This site asks a binder to cover a hydrophobic helix face and pair with the edge of a neighbouring strand, while accommodating the charged and polar side chains around both. It lies on the PID domain of SH2 domain-containing protein 5 from Pongo abelii.

Target sequence: AQYVGLLPCGRPGHPGERVAGAAAAVGAEDCPRRRAVILKFSLQGLKIYSGEGEVLLMAHALRRILYSTWCPADCQFAFVARNPRSPASKFFCHLFVGSQPGEVQILHLLLCRSFQLAY

The starting design is a 75-residue minibinder that meets the site with its first helix and part of a sheet.

Starting sequence: SELEEEFVSMARDVLEVFARSNPGRHRLSQIREKGRSIIHLEYIELSGNIYDFNFIVEKEDGEFFLIFEMRKRPN

Computed backbone of the complex, before any changes:
Amino acid sequence: AQYVGLLPCGRPGHPGERVAGAAAAVGAEDCPRRRAVILKFSLQGLKIYSGEGEVLLMAHALRRILYSTWCPADCQFAFVARNPRSPASKFFCHLFVGSQPGEVQILHLLLCRSFQLAY
Amino acid sequence: SELEEEFVSMARDVLEVFARSNPGRHRLSQIREKGRSIIHLEYIELSGNIYDFNFIVEKEDGEFFLIFEMRKRPN
């Protein structure tokens, strides 16, 4: 998958609209900055590595991830999380693009199942 | 281990949900090799495109990871 960008999100409540708007804004500005990434899941949470798998780019404990969503038409997957060192009221949307709608559906389903392990 | 089995079960559950939700042909399998487990779904779309969806469960430095990879087969 490719990581597209990070946008602040005020409150969890309308994930589909915020993700769609955020994707449009980020996609226009960050196309040259898209990065191939590998997502790895562990008990510590979701870890995102560079496309070669050698550099850890970010990590989110599952308890900090509020929800995820996906859009098959745009092959987009996103999740909303608190950053590790941010105030608890500050949320960010992390947007990813897959090469096929099934890829992003599976990533969404995986994250949903991961919540069941955490809670 | 129990954690390894939990990740394998989660991977199978996710791929089974995908298979029920998407028209086409699906073949789910599991392979154990070299200290890791691979849960594989061969997915053939109605259009004829073929995808390999793989979950890999492996141990690294005392910690288990679940990794998802997708590959499209050439025509």

All structures here are computer models, and every outcome is predicted from them rather than measured.

## Design 1

Applied to the start, p.Phe7Tyr and p.Val17Glu are predicted to strengthen binding. In the binder's first helix, Phe7 lies against target Ser42 and Leu117. Tyrosine keeps Ser42, leaves Leu117 and meets target Leu43, hydrogen bonding to its backbone. Glu17 rests on target Leu109 as valine does. The added hydroxyl plausibly anchors the helix, although the two effects cannot be separated. Both mutations carry forward as the running best.

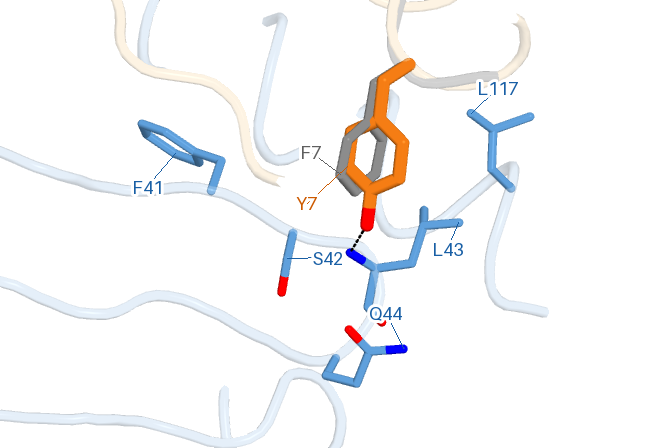
The p.Phe7Tyr site beside target Ser42, Leu43 and Leu117, with the old side chain gray, the new one orange and target residues blue. The close-ups each come from a single predicted structure, whose polar contacts are dashed; a bond that most other predictions lack is treated as absent in the text.

## Design 2

Combining p.Glu6Ile with p.Phe68Leu gives a predicted loss against the running best. Binder position 6 only grazes target Leu43 in either form. On the binder's fourth strand, leucine reaches target Glu103, Ile106 and Leu107, just as phenylalanine does. Elsewhere, binder Asn22 loses its hydrogen bond to target Gln105, but contacts at the mutated positions do not explain the result.

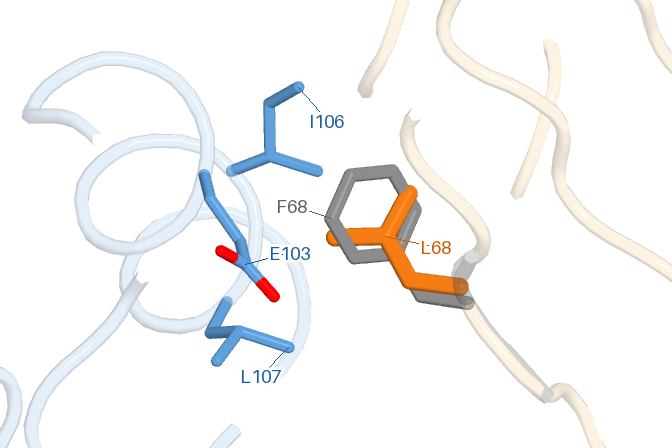
The p.Phe68Leu site with target Glu103, Ile106 and Leu107.

## Design 3

The pair p.Tyr7Asn and p.Met10Trp is predicted to be tolerated, leaving the running best in place. Asn7 gives up tyrosine's packing and hydrogen bond. Trp10, a helical turn away, keeps methionine's partners, extends to target Phe41, Ser42 and Leu43, and hydrogen bonds to the backbone of target Leu110. The broad indole may make up for what the shorter asparagine leaves uncovered.

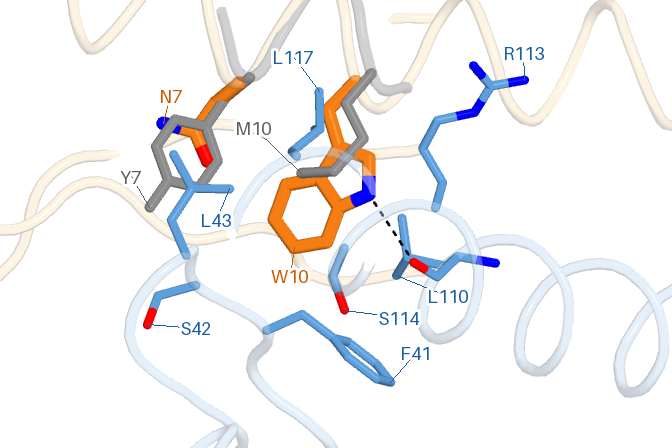
Mutations p.Met10Trp and p.Tyr7Asn among target Phe41, Ser42, Leu43, Leu110 and Leu117.

## Design 4

With p.Asp13Glu and p.Leu66Tyr, the design comes out behind in the prediction. Glu13 preserves the salt bridge to target Arg113 but not aspartate's packing against it. Tyr66 retains the backbone hydrogen bond to target Phe41 and adds packing on Phe41 and Leu110. Meanwhile binder Met10 and Val14 lose touch with that leucine, so the ring may be displacing useful contacts.

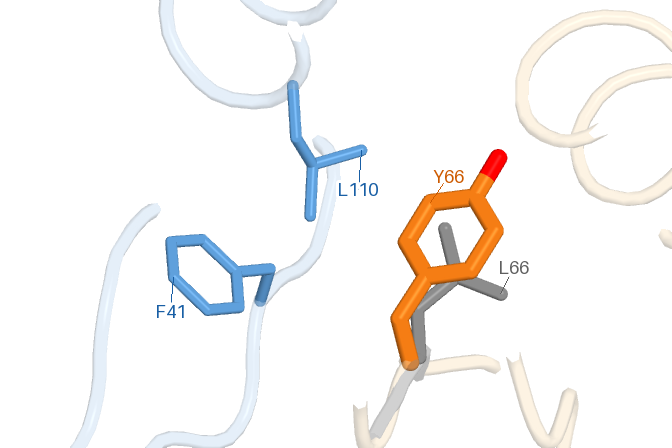
The p.Leu66Tyr site with target Phe41 and Leu110.

## Design 5

Predicted binding is essentially unchanged by p.Phe18Gln and p.Phe53Met. Binder Phe18 covers target Gly102, Gln105 and Ile106, whereas glutamine reaches only Ile106. Met53, on the third strand, takes over phenylalanine's contact with the same isoleucine. A new hydrogen bond from binder Tyr51 to target Gln100 may offset the reduced packing. Neither mutation is kept.

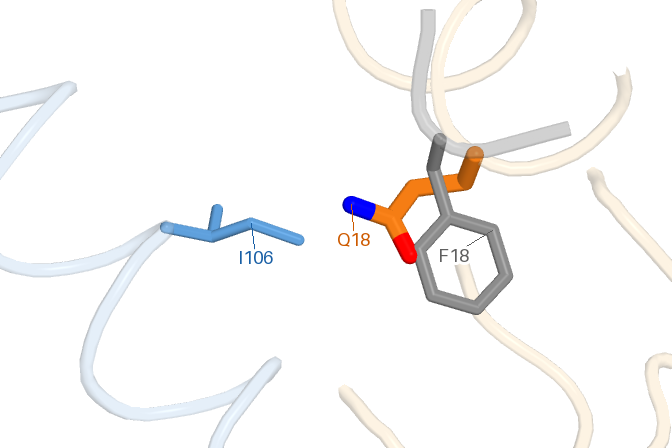
The p.Phe18Gln site near target Ile106, with the old binder superposed on the new pose.

## Design 6

Together, p.Phe53Ile and p.Met70Phe come out level with the running best in the prediction. Ile53 maintains the contact with target Ile106. On the fourth strand, Met70 meets only target Gln100, while phenylalanine also spreads across Gly102, Glu103 and Ile106. The binder's helix sheds contacts at Met10, Val14 and Phe18, which may cancel the wider coverage.

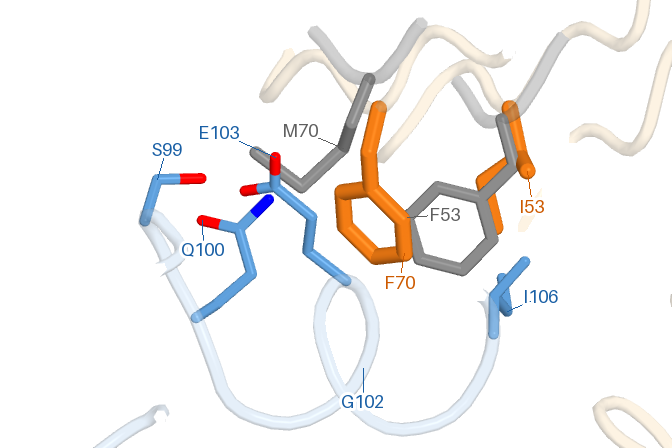
Mutations p.Met70Phe and p.Phe53Ile beside target Gln100, Gly102, Glu103 and Ile106.

## Design 7

Introducing p.Tyr7His and p.Ile31Ser is predicted to be neutral. Histidine stays against target Leu43 but lacks tyrosine's backbone hydrogen bond and its contact with target Ser42. Binder position 31, on the first strand, has no consistent partner on the target either way. This suggests that the hydrogen bond from position 7 is dispensable here.

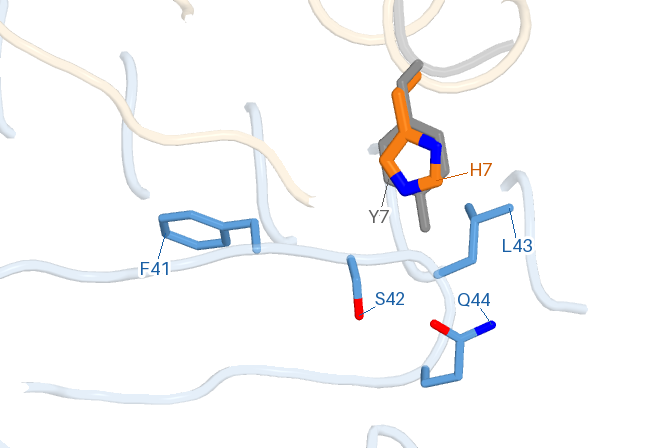
The p.Tyr7His site beside target Phe41, Ser42, Leu43 and Gln44.

## Design 8

The mutations p.Val14Tyr and p.Phe55Leu bring neither a predicted gain nor a loss. Binder Val14 nestles among target Ile106, Leu109, Leu110 and Arg113, of which tyrosine keeps Leu110 and Arg113. Leu55 holds target Leu110 but releases Ile106. Binder Met10 trades several helix contacts for target Leu43, and binder Glu17 gains a salt bridge to target Arg113, so rearrangement may absorb the change in bulk.

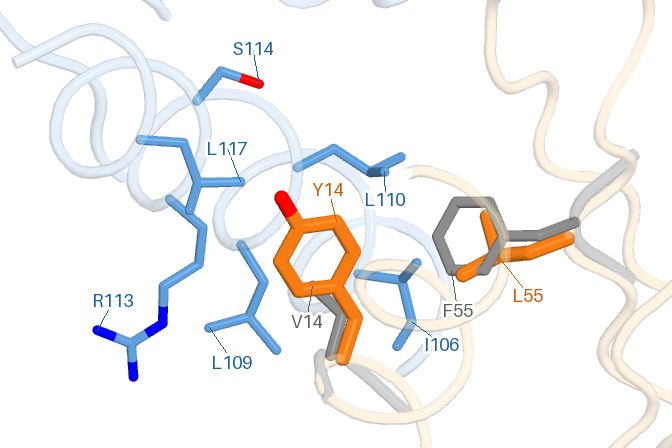
Mutations p.Val14Tyr and p.Phe55Leu with target Ile106, Leu109, Leu110 and Arg113.

## Design 9

Pairing p.Tyr51Phe with p.Phe65Arg is predicted to be severely damaging. Binder position 51 leans on target Gln100 with or without its hydroxyl. On the fourth strand, Phe65 lies along target Lys40, whose long aliphatic stem suits an aromatic neighbour. Arginine still touches it but brings a positive charge close to the lysine's own. Repulsion is the likeliest explanation, though this mutation is not tested alone.

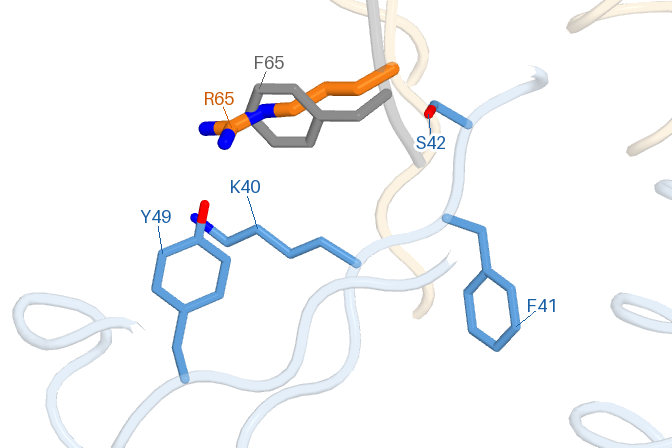
The p.Phe65Arg site with target Lys40, Phe41, Ser42 and Tyr49.

## Design 10

Making p.Met10Leu and p.Phe53Ile is predicted to weaken binding. Binder Met10 spans target Leu110, Arg113, Ser114 and Leu117, and leucine misses Ser114. Position 53 stays on target Ile106. Binder Ser21 and Asn22 also lose their hydrogen bonds to target Gln105. Because Ile53 is tolerated in design 6, suspicion falls on the branched leucine, which may seat the helix less well.

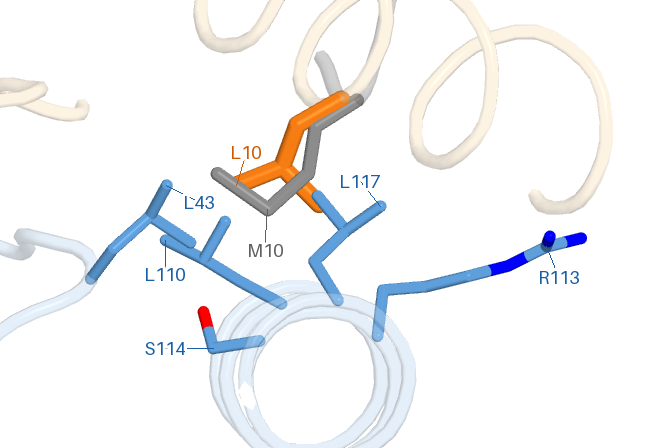
The p.Met10Leu site among target Leu110, Arg113, Ser114 and Leu117.

## Design 11

For p.Val14Phe with p.Glu45Trp, the predicted loss is large. In the running best, Val14 fits against the target helix and Glu45, on the second strand, hydrogen bonds to target Gln100. The mutant cannot be placed reliably on the target, so its contacts are unknown. Crowding is conceivable, but tyrosine is tolerated at position 14 in design 8, so size there is not a sufficient explanation.

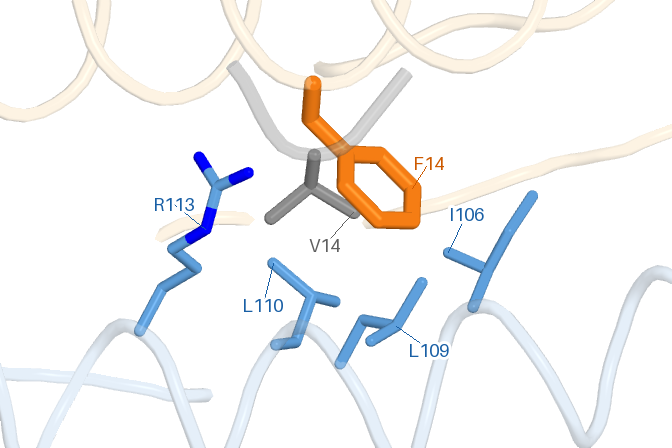
The p.Val14Phe site with target Ile106, Leu109, Leu110 and Arg113.

## Design 12

A design carrying p.Tyr7His and p.Asn22Tyr falls far behind in the prediction. Here histidine reproduces tyrosine's contacts, including the hydrogen bond to target Leu43. In the binder's loop, Tyr22 bonds to target Gln105 as asparagine does. Farther away, binder Ile67 loses target Lys40 and binder Phe68 loses target Leu107. As His7 is tolerated in design 7, a bulky ring may suit the loop poorly, though the contacts hardly account for so large a drop.

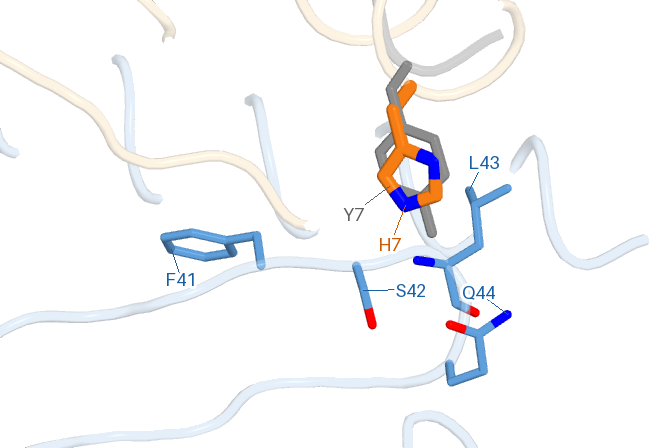
Mutation p.Tyr7His next to target Ser42, Leu43 and Gln44.

## Design 13

The combination of p.Asp13Lys and p.Glu45Tyr is predicted to be tolerated, without a gain. Lys13 still touches target Arg113, but a salt bridge becomes a meeting of like charges. Tyr45 inherits glutamate's hydrogen bond to target Gln100. Binder Glu17 now pairs with the arginine, which may cushion the charge reversal.

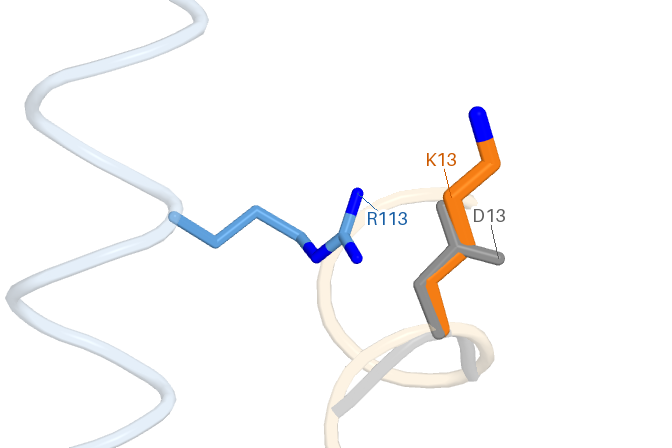
The p.Asp13Lys site beside target Arg113.

## Design 14

Together, p.Phe55Ile and p.Phe64Tyr are predicted to boost binding. On the third strand, Ile55 keeps target Leu110 and gives up Ile106, while nearby binder Phe53 gains target Gly102. Binder position 64 only brushes target Ser42 before and after. Beta-branched isoleucine generally suits a strand, but the contacts offer no clear reason for the gain. Both mutations join the running best.

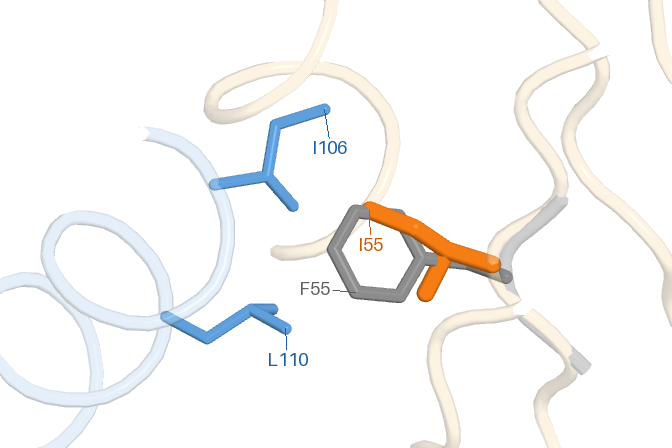
The p.Phe55Ile site with target Ile106 and Leu110.

## Design 15

On this new background, p.Tyr7His and p.Met10Leu give a slight predicted loss. His7 retains packing on target Leu43 without the hydrogen bond or the Ser42 contact. Leu10 holds target Arg113 and Leu117 but lets go of Leu110 and Ser114. As in design 10, leucine covers less of the target helix, which suggests that methionine's reach is useful.

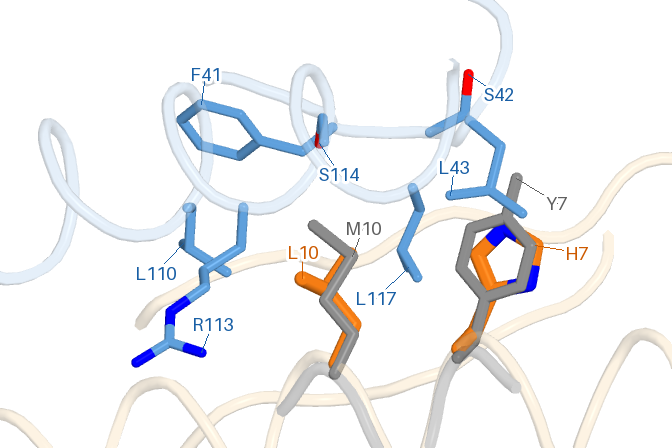
Mutations p.Met10Leu and p.Tyr7His with target Ser42, Leu43, Leu110, Arg113, Ser114 and Leu117.

## Design 16

With p.Ser21Thr and p.Phe68Leu, the design comes out slightly ahead in the prediction. Thr21, at the end of the binder's helix, preserves serine's hydrogen bond to target Gln105. Phe68 in this background touches target Glu103 and Ile106, and leucine adds Leu107. Binder Glu45 also regains its hydrogen bond to target Gln100. Since Leu68 accompanies a loss in design 2, any benefit probably depends on context. This pair is carried into the running best.

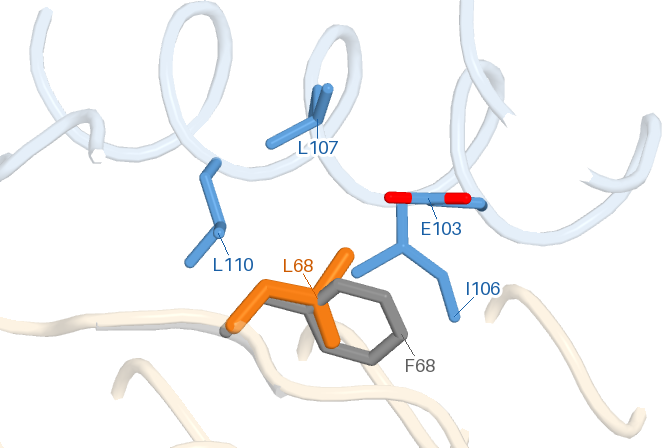
The p.Phe68Leu site among target Glu103, Ile106, Leu107 and Leu110.

## Design 17

Adding p.Glu6Ile and p.Tyr51Phe leaves predicted binding about where it is, and neither is retained. Binder position 6 remains at the fringe near target Leu43, and either ring at position 51 rests on target Gln100. This tolerance supports the inference that Arg65 is the main liability in design 9.

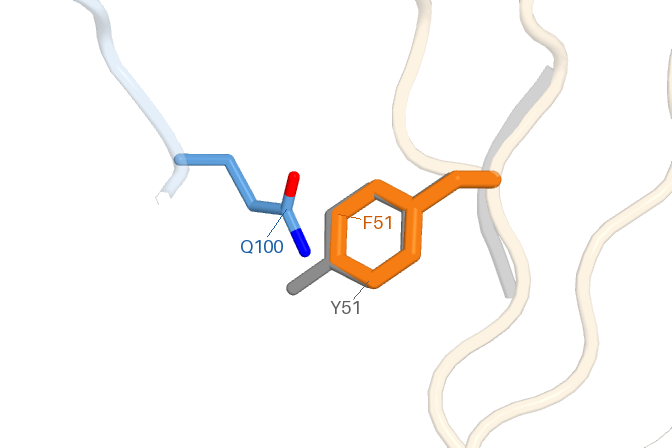
The p.Tyr51Phe site beside target Gln100.

## Design 18

The pair p.Phe65Gln and p.Leu68Val is predicted to diminish binding slightly. Uncharged Gln65 still lies against target Lys40. Val68 keeps target Ile106 and Leu107 but exchanges Glu103 for Leu110, and binder Asp13 loses its salt bridge to target Arg113. Less hydrophobic surface on the fourth strand could account for the small cost.

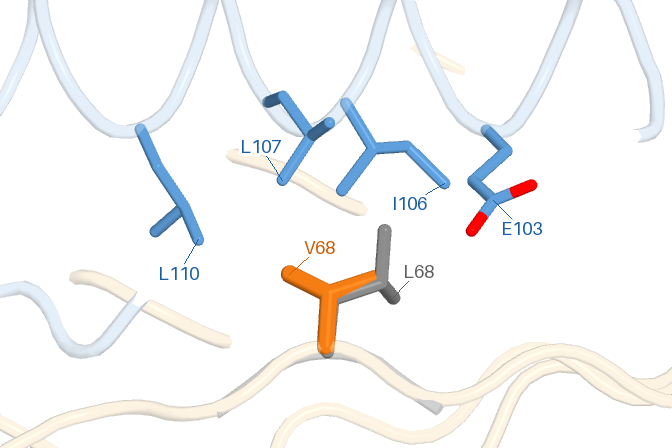
The p.Leu68Val site with target Glu103, Ile106, Leu107 and Leu110.

## Design 19

Introducing p.Leu68Ile and p.Met70Lys is predicted to be damaging. Like valine, Ile68 trades target Glu103 for Leu110. Lys70 abandons methionine's packing on target Gln100 and only skims Ser99, while binder Glu45 loses its hydrogen bond to that glutamine. A looser hold on this target loop is a plausible cause, though either mutation may contribute.

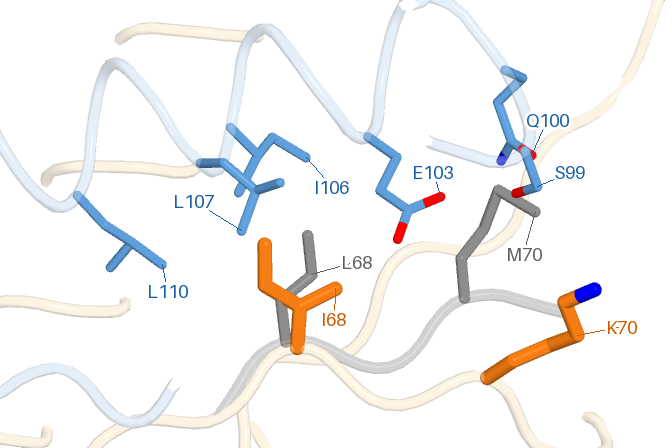
Mutations p.Leu68Ile and p.Met70Lys with target Ser99, Gln100, Glu103, Ile106, Leu107 and Leu110.

## What the predictions favor

Design 16 is the best overall, with a large predicted gain over the start. It carries p.Phe7Tyr, p.Val17Glu, p.Ser21Thr, p.Phe55Ile, p.Phe64Tyr and p.Phe68Leu.

Final sequence: SELEEEYVSMARDVLEEFARTNPGRHRLSQIREKGRSIIHLEYIELSGNIYDFNIIVEKEDGEYFLILEMRKRPN

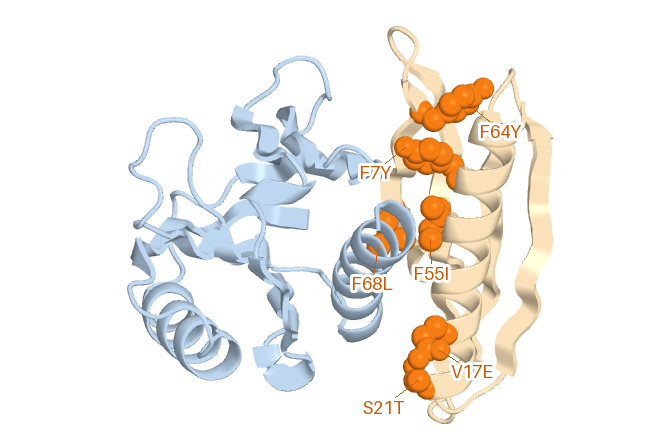
The whole final complex, with the target pale blue, the binder pale orange and side chains that differ from the start as orange spheres.

The predictions favor hydrophobic cover for the target helix from Ile106 to Leu117, supplied by binder Met10, Val14, Leu15, Phe18, Phe53 and Leu68. Mutations come in pairs, so individual preferences remain inferences. Position 10 appears to need reach, as methionine or tryptophan provides. At position 68, designs with leucine fare better than those with valine or isoleucine, while positions 18 and 53 accept some variety. Ile55 and Tyr64 are favored together, although neither makes firm contact in the final model.

Along the target's strand, the favored arrangement is a backbone hydrogen bond from binder Leu66 to target Phe41, with an uncharged residue, preferably Phe65, against target Lys40. Binder Tyr7 covers the adjoining target loop. Polar partners complete the rim: binder Thr21 and Asn22 for target Gln105, binder Glu45 for target Gln100, binder Glu60 for target Lys40, and an acid at binder position 13 or 17 for target Arg113.

The predictions argue most strongly against arginine at binder position 65, tyrosine at 22, and Phe14 combined with Trp45. Leu10, Lys70, and Tyr66 combined with Glu13 accompany smaller losses. Larger side chains that add local contacts bring no predicted gain in these designs when existing contacts are lost in exchange.